# Mutating a nanobody against a Shewanella GIY-YIG nuclease family protein

The target, a GIY-YIG nuclease family protein from Shewanella, is modelled with this sequence: MITLKVLNFMSQNNANTAWYLYIIRCANSHLYTGITTDIARRLAEHQASGPKAAKYLKGKGPLTLVYQEQLTDRSEAAKREIVIKKYSRSQKLSLIEQYKLSRHSTSTNALVE

The starting nanobody has this sequence: QVQLQESGGGLVQSGGSLRLSCAASRNIFIFYILGWYRQAPGNQRELVASISSTGSTKYVDSVKGRFTISRDIAENTVYLQMNSLNPEDTAVYYCKGRSGIGGPPSDYWGKGTQVTVSS

Predicted structure:
């Protein structure tokens, strides 16, 4: 019989296929939305401007990651990407601000001793 | 901190209509799923309706054709239009949003609003 701890562990480790939506800000302040399983790898691919970089981003560095969120799976990430790509710049900036606040709150909690 | 706040509950006669609102304190589109749940005394909280970020909706069978979930992104609000109410719809109604902005996907709940349907 698999225990609840083992089931939770297996469920969390199946998140090797965890999916993220991210927003990158280009040097010209344009915003690019994408999805990936590994944000650090994907950002490095974009910054390298090689064959793996998105065509839109080639030559537009330096690139800055300004937003991320985790989705339940690839299907939800793909649906989310479609929606966010249609958002106005103002709406995307609002998401970015909420992300900054969530990171600031987490950092504050981590510094409390 | 994003907070969800329900409004529009109250007492209504059987056969009547009521519109619930759920306002987000900041940006409602950090939620990729929004929904309404309800809980009658002695029962478990149950899904009533949900709407995805693409606008796709789901309803529990007992409310199909009577209730409509919708959202207004500009107003940071999600709605539940409830028509043809009957006493079995009496419950506390809760708004829920799901977001992965702060880490793994998490649920954010409102405080609830009472709906009472009299015969």
């Amino acid at each position: 019989m698999i225990t609840l701890k083992v089931l939770n562990f297996m469920s969390q480790n199946n998140a090797n296929t965890a999916w993220y939506l991210y927003i990158i800000r280009c040097a010209n302040s344009h915003l690019y939305t994408g999805i990936t399983t590994d944000i650090a790898r994907r950002l490095a691919e974009h910054q390298a401007s090689g064959p793996k970089a998105a065509k839109y981003l080639k030559g537009k560095g330096p690139l800055t990651l300004v937003y991320q969120e985790q989705l339940t799976d690839r299907s939800e990430a793909a649906k989310r990407e479609i929606v966010i790509k249609k958002y106005s710049r103002s709406q995307k900036l609002s998401l970015i601000e909420q992300y900054k606040l969530s990171r600031h709150s987490t950092s504050t909690n981590a510094l409390v001793e | 901190q994003v907070q969800l706040q329900e409004s529009g509950g109250g007492l209504v006669q059987s056969g009547g209509s009521l519109r619930l609102s759920c306002a987000a304190s900041r940006n409602i589109f950090i939620f990729y799923i929004l929904g309404w749940y309800r809980q009658a005394p002695g029962n478990q909280r149950e899904l009533v309706a949900s709407i995805s970020s693409t606008g796709s909706t789901k309803y529990v069978d007992s409310v199909k054709g009577r209730f409509t979930i919708s959202r207004d992104i500009a107003e940071n609000t999600v709605y539940l239009q409830m028509n043809s109410l009957n006493p079995e719809d009496t419950a506390v109604y809760y708004c829920k949003g799901r977001s992965g902005i702060g880490g793994p996907p998490s649920d954010y709940w409102g405080k609830g609003t009472q709906v009472t349907v009299s015969s």

The site combines a helical surface of the target, including Lys79, Arg80, Val83, Leu95 and Gln98, with a strand running from Tyr67 to Leu71. The nanobody's CDR1 and CDR2 loops lie mainly against the helices, while CDR3 follows the strand. Residues are numbered sequentially along each chain, not by an antibody scheme.

Every structure and outcome here is computed, and none has been measured. Each candidate is made from, and compared with, the best design so far, called the working design.

## 1. Tyr32→His and Thr54→Val

Together, Tyr32→His in CDR1 and Thr54→Val in CDR2 are predicted to destabilize the complex. Tyr32 packs against target Leu71 and Arg80 and hydrogen-bonds to Thr72; the shorter histidine keeps only the packing. Valine touches target Lys79 and Val83 just as threonine does, while binder Ile30 loses touch with target Leu95. The missing hydrogen bond is a plausible cause, though neither mutation is isolated.

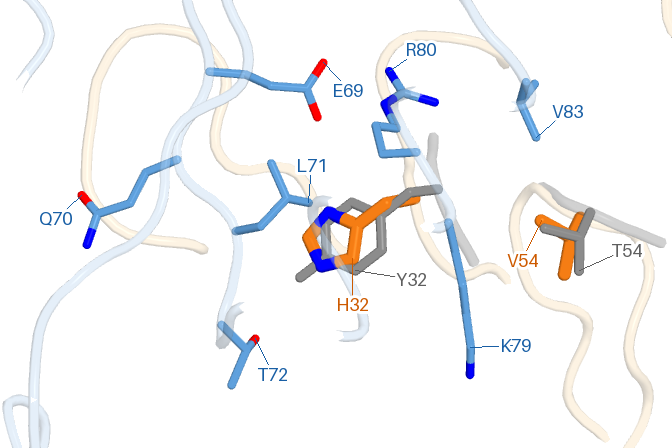
Tyr32→His and Thr54→Val near target Leu71, Thr72, Lys79, Arg80 and Val83, with old side chains gray, new ones orange and target residues blue. Throughout, dashed lines are the polar contacts of just the one model drawn; the discussion ignores those that don't recur across predictions.

## 2. Tyr32→Trp

On its own, Tyr32→Trp is predicted to destabilize the complex. Tryptophan also keeps the packing on target Leu71 and Arg80 but loses the bond to Thr72, and binder Ile30 again leaves target Leu95. With both a smaller and a larger ring missing that bond, tyrosine's length and hydroxyl appear to suit the position.

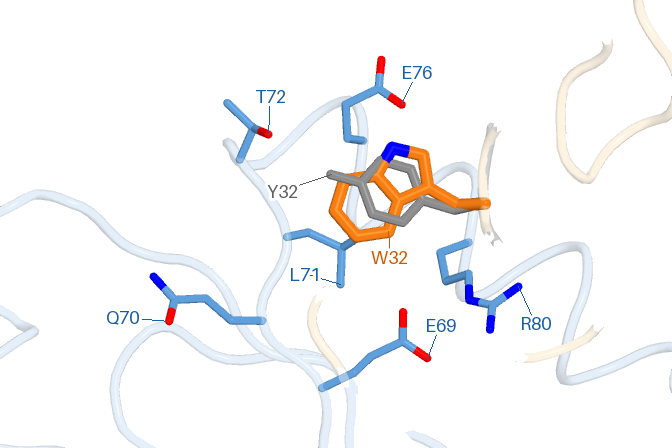
Tyr32→Trp beside target Leu71, Thr72 and Arg80.

## 3. Ile30→Phe and Gly103→Ile

The pairing of Ile30→Phe in CDR1 with Gly103→Ile in CDR3 is predicted to destabilize the complex severely. Ile30 originally rests on target Leu95 and Gln98, and Gly103 grazes target Gln70. The candidate has no reliable binding pose, so its contacts cannot show which mutation is responsible.

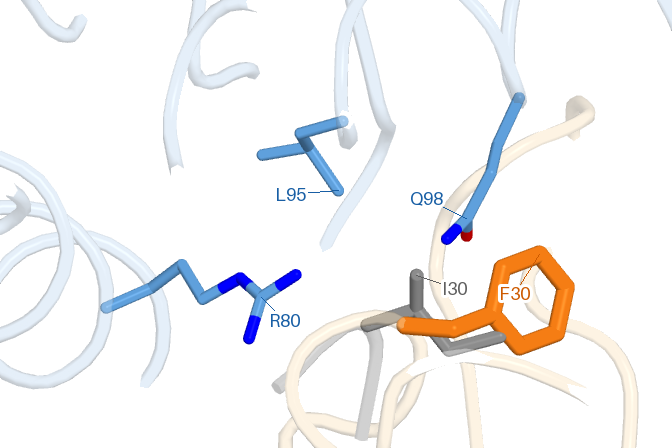
Ile30→Phe with target Arg80, Leu95 and Gln98.

## 4. Gly100→Thr

Gly100→Thr in CDR3 is predicted to destabilize the complex greatly, leaving no dependable pose. Gly100 forms a backbone-to-backbone hydrogen bond with Gln70 of the target strand. Glycine permits close approach and unusual backbone angles, and a side chain here probably interferes with one or the other.

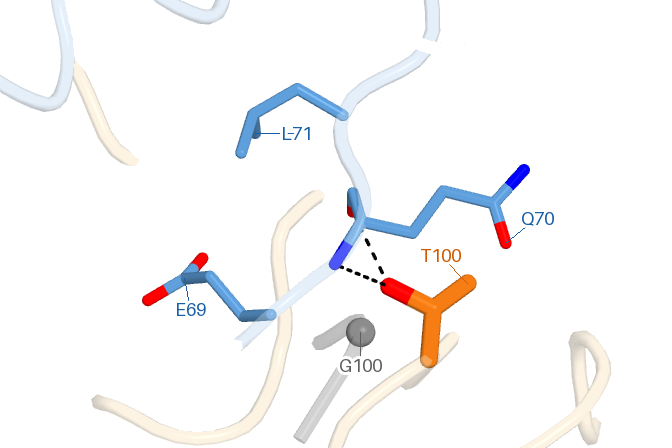
Gly100→Thr beside target Glu69, Gln70 and Leu71.

## 5. Pro104→Arg

With Pro104→Arg in CDR3, predicted stability is essentially unchanged. Both side chains only brush target Gln70, so the new charge finds no partner. Binder Ile30 loses target Leu95 here too, suggesting that this contact does not explain the earlier setbacks. The starting sequence remains the working design.

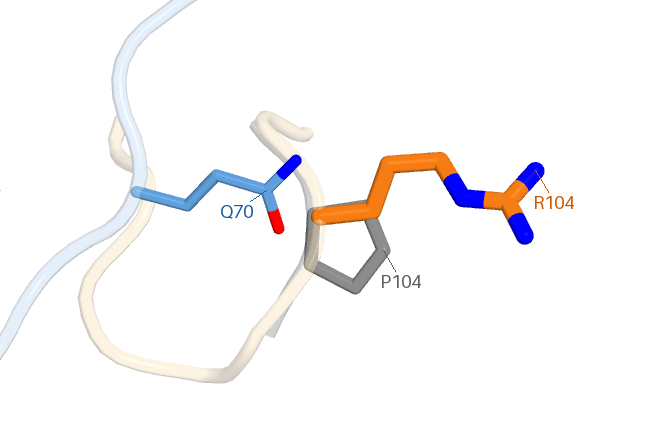
Pro104→Arg near target Gln70.

## 6. Ser53→Asp

Ser53→Asp in CDR2 is predicted to stabilize the complex. Serine simply packs against target Val83; aspartate keeps that contact and adds a salt bridge to target Arg80. This charge pairing is the likely source of the gain, which comes despite binder Ile30 parting from target Leu95. Asp53 enters the working design.

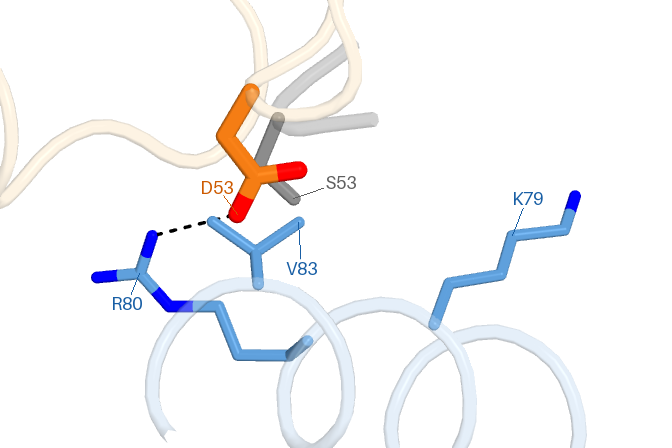
Ser53→Asp with target Lys79, Arg80 and Val83.

## 7. Pro104→Tyr and Pro105→Ser

Combining Pro104→Tyr and Pro105→Ser in CDR3 is predicted to destabilize the complex sharply. Tyr104, like proline, scarcely reaches target Gln70. Ser105 gains a backbone hydrogen bond to that residue but gives up proline's packing on target Gln70 and Leu71. The lost packing may be responsible, as may the flexibility introduced by removing consecutive prolines.

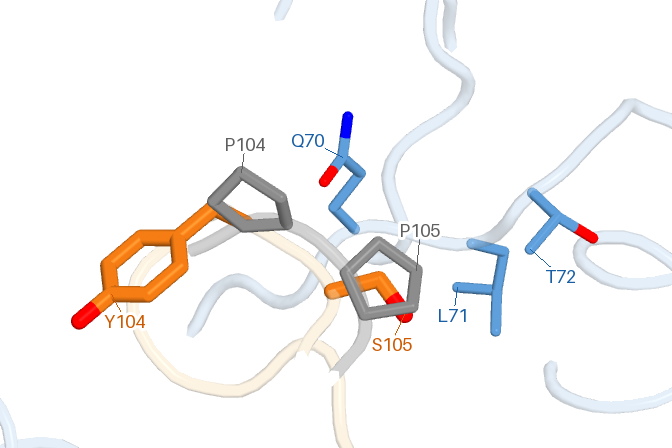
Pro104→Tyr and Pro105→Ser alongside target Gln70, Leu71 and Thr72.

## 8. Ile30→Leu and Phe31→Gln

The CDR1 mutations Ile30→Leu and Phe31→Gln are predicted to destabilize the complex markedly. Position 30 exchanges packing on target Gln98 for a backbone hydrogen bond to Arg80, and position 31 moves from grazing target Arg80 to packing on Glu69. The pose shifts: binder Arg26 leaves target Gln98, and binder Phe29 loses both its bond to target Arg80 and its contact with Tyr87. The original pair may therefore help hold CDR1 in register.

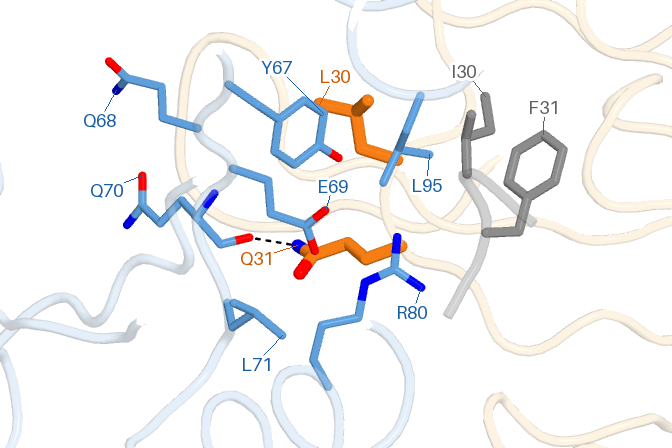
Ile30→Leu and Phe31→Gln with target Glu69, Arg80 and Leu95.

## 9. Asp53→Arg

A large destabilization is predicted for Asp53→Arg, and no trustworthy pose emerges. The mutation replaces the salt-bridge partner of target Arg80 with a longer side chain of the same charge as that arginine. Repulsion, perhaps with crowding near target Val83, would explain the order at this position: aspartate, then serine, then arginine.

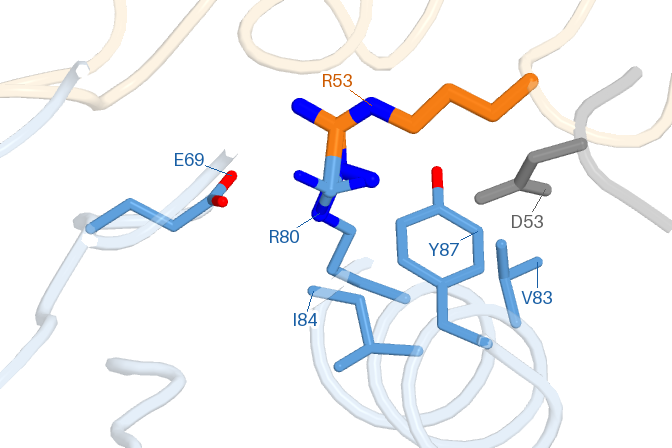
Asp53→Arg among target Arg80, Val83, Ile84 and Tyr87.

## 10. Phe31→Leu and Thr54→Asp

Phe31→Leu and Thr54→Asp are jointly predicted to destabilize the complex. Leu31 loses phenylalanine's faint contact with target Arg80. Asp54 only skims target Lys79 and Val83, forming no salt bridge, whereas threonine packs on Val83. Binder Arg26 gains a hydrogen bond to the backbone of target Gln98, apparently too little to compensate. An acid near a basic residue evidently does not guarantee an ion pair.

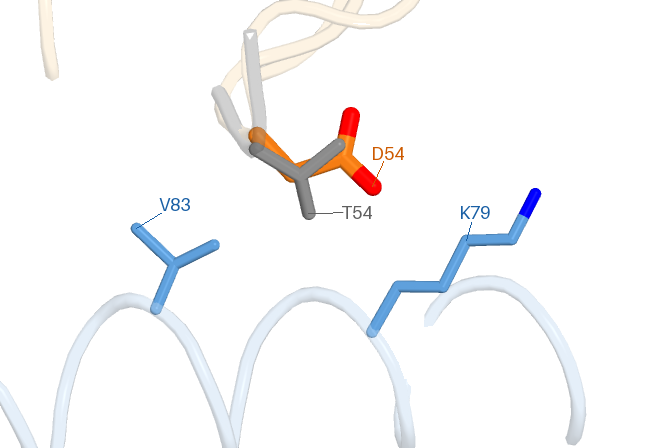
Thr54→Asp beside target Lys79 and Val83.

## 11. Phe29→Trp and Pro105→Asn

The candidate carrying Phe29→Trp and Pro105→Asn is predicted to destabilize the complex. Trp29 retains the backbone bond to target Arg80 and the packing on Tyr87, Gln91 and Leu95, dropping Ser94 but adding a hydrogen bond to the Gln91 backbone. Asn105 has no lasting target contact, and binder Ile101 loses target Gln98. The CDR3 losses seem the likelier cause, since a polar residue at 105 again forfeits proline's packing.

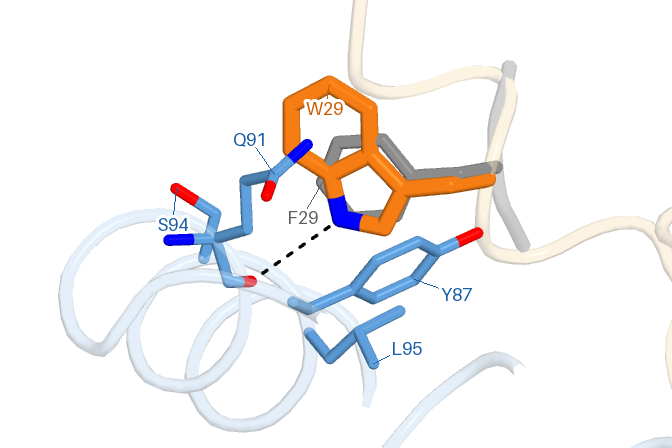
Phe29→Trp against target Tyr87, Gln91, Ser94 and Leu95.

## 12. Ile101→Leu and Gly102→Glu

Ile101→Leu with Gly102→Glu, both in CDR3, is predicted to leave stability about the same. Leucine keeps isoleucine's packing on target Tyr67, Gln98 and Tyr99 and also reaches target Ser102. Glutamate packs against and hydrogen-bonds to that serine, whereas glycine merely grazes target Gln68. Binder Arg26 also bonds to the serine, and binder Pro104 settles on target Gln70. The contacts do not explain the lack of gain, and neither mutation is kept.

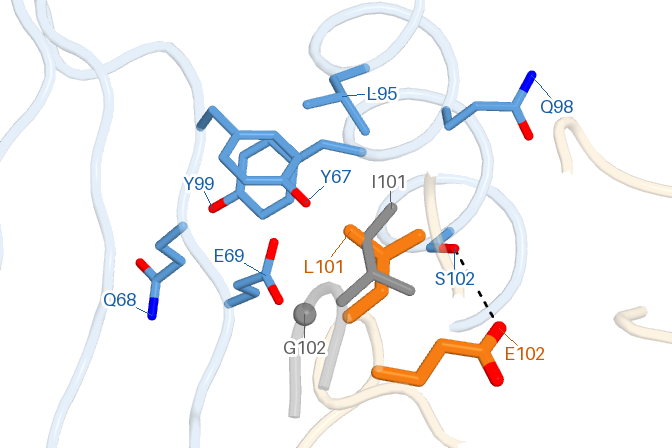
Ile101→Leu and Gly102→Glu with target Tyr67, Gln68, Gln98, Tyr99 and Ser102.

## 13. Phe31→Asp and Gly100→Lys

Phe31→Asp together with Gly100→Lys is predicted to destabilize the complex severely. No credible pose remains to compare with Phe31's light touch on target Arg80 or Gly100's backbone bond to target Gln70. Given the effect of threonine at 100, losing that glycine could suffice, although Asp31 may contribute.

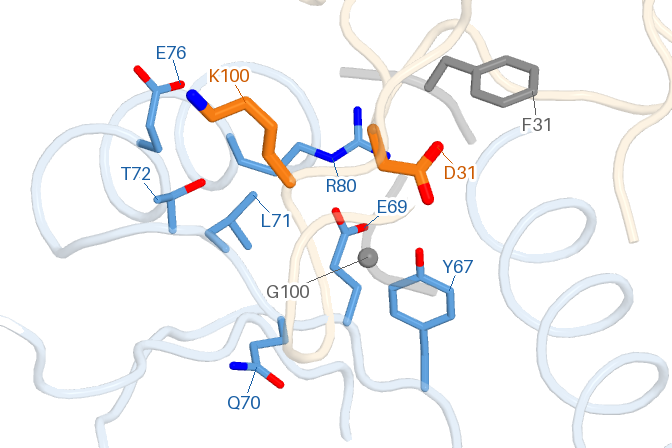
Phe31→Asp and Gly100→Lys, laid onto the earlier design's pose, near target Glu69, Gln70, Leu71 and Arg80.

## 14. Ser52→Arg and Ile101→Leu

Ser52→Arg in CDR2 and Ile101→Leu in CDR3 are predicted to stabilize the complex. Ser52 has no persistent target contact, but arginine reaches target Glu76, forming a salt bridge and a hydrogen bond to its backbone. It also packs on target Lys79 despite their like charges. Binder Leu101 again adds target Ser102. Because leucine brings no net gain in candidate 12, arginine is the likelier contributor, though it is not tested alone. Both mutations join the working design.

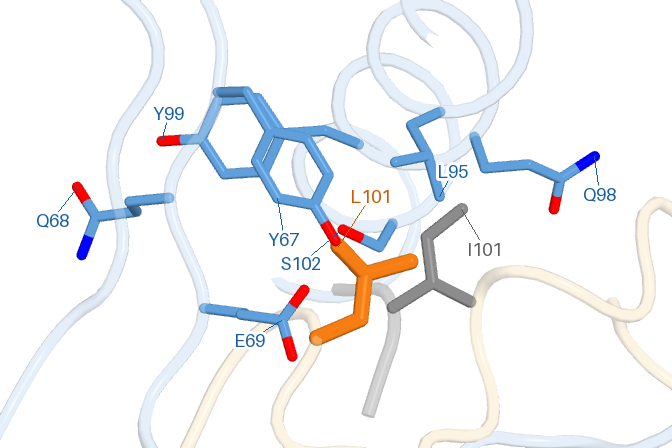
Ile101→Leu among target Tyr67, Gln98, Tyr99 and Ser102.

## 15. Phe29→Leu and Pro105→Ile

Introducing Phe29→Leu and Pro105→Ile is predicted to stabilize the complex. Leu29 preserves the backbone bond to target Arg80 and the packing on Tyr87 and Gln91, losing Leu95. Ile105 extends proline's packing on target Gln70 and Leu71 to Thr72, and binder Gly102 gains a backbone-to-backbone bond with target Gln68. A closer fit of CDR3 along the strand may account for the gain, but the mutations cannot be separated. Both are carried forward.

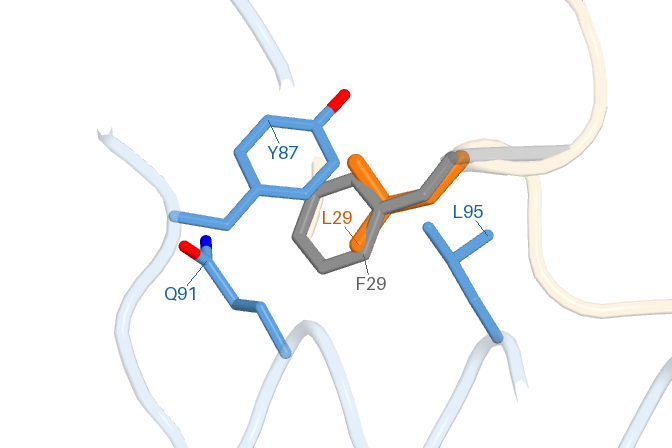
Phe29→Leu with target Tyr87, Gln91 and Leu95.

## 16. Arg52→His and Gly103→Tyr

Little change in stability is predicted for Arg52→His with Gly103→Tyr. Histidine hydrogen-bonds to target Glu76 and packs on Lys79, losing the salt bridge but also the like-charge contact. Where glycine barely meets the target, Tyr103 packs on its Tyr20, Gln68 and Gln70 and bonds to Gln68.

Elsewhere, binder Tyr32, Thr54 and Ile105 pick up interactions with target Thr72, Lys79 and Gln70, respectively, while binder Leu101 loses target Ser102 and binder Gly102 loses its backbone bond. Gains and losses may cancel, and the working design stands.

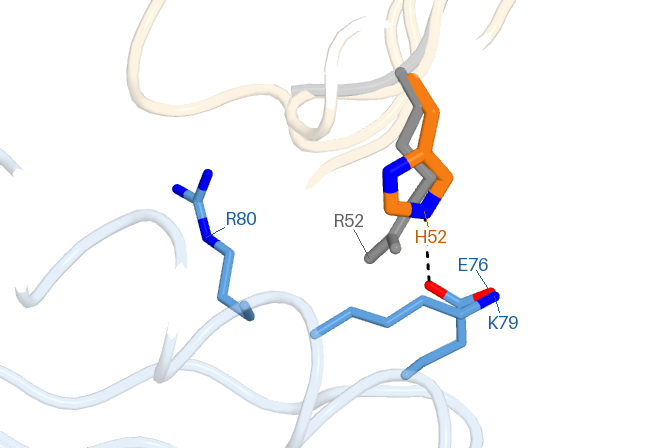
Arg52→His beside target Glu76, Lys79 and Arg80.

## 17. Leu101→Ile and Gly102→Asp

Leu101→Ile and Gly102→Asp are predicted neither to stabilize nor to destabilize the complex appreciably. Isoleucine keeps target Tyr67, Gln98 and Tyr99 but loses target Ser102, to which aspartate now hydrogen-bonds in place of glycine's backbone bond with target Gln68. Binder Ile105 gains a backbone bond to target Gln70, and binder Asn27 loses its bond to target Ser94. These exchanges appear roughly even, and neither mutation is adopted.

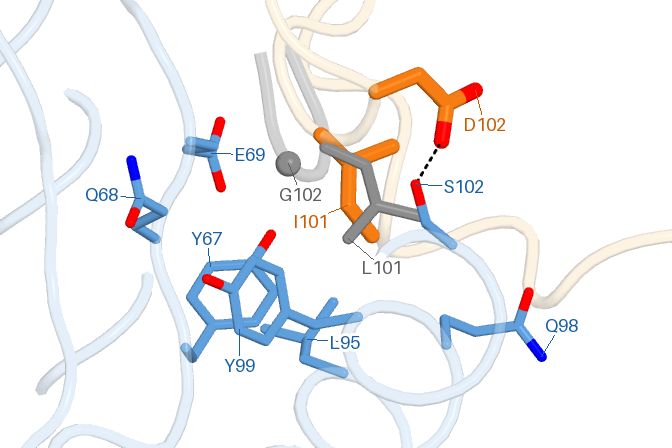
Leu101→Ile and Gly102→Asp with target Tyr67, Gln68, Gln98, Tyr99 and Ser102.

## The best design and what the target favors

Candidate 15 is the best design overall, with this sequence: QVQLQESGGGLVQSGGSLRLSCAASRNILIFYILGWYRQAPGNQRELVASIRDTGSTKYVDSVKGRFTISRDIAENTVYLQMNSLNPEDTAVYYCKGRSGLGGPISDYWGKGTQVTVSS

It carries Phe29→Leu, Ser52→Arg, Ser53→Asp, Ile101→Leu and Pro105→Ile. Its interface is modelled with confidence, and the complex is predicted to be far more stable than the starting one.

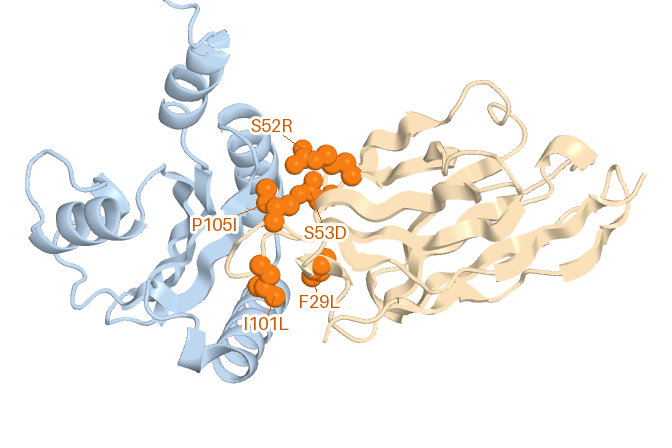
The whole final complex, with the target pale blue, the binder pale orange and side chains that differ from the start as orange spheres.

In CDR2, the predictions favor complementary charges: aspartate at 53 facing target Arg80 and, less certainly, arginine at 52 reaching target Glu76. In CDR3, they favor glycine at 100 for backbone pairing with target Gln70, leucine or isoleucine at 101 against target Tyr67, Gln98 and Tyr99, and a nonpolar residue such as isoleucine at 105. Positions 102 to 104 accept some substitutions without net benefit.

In CDR1, leucine at 29 suffices against target Tyr87 and Gln91, while Arg26 and Asn27 hydrogen-bond to target Gln98 and Ser94. Tyrosine is preferred at 32, against target Leu71 and Arg80, although its bond to Thr72 is absent from the final model.

The predictions argue most clearly against arginine at 53 and against replacing Gly100. On the weaker evidence of paired mutations, they also disfavor polar residues at 105 and changes to Ile30, Phe31 or Thr54.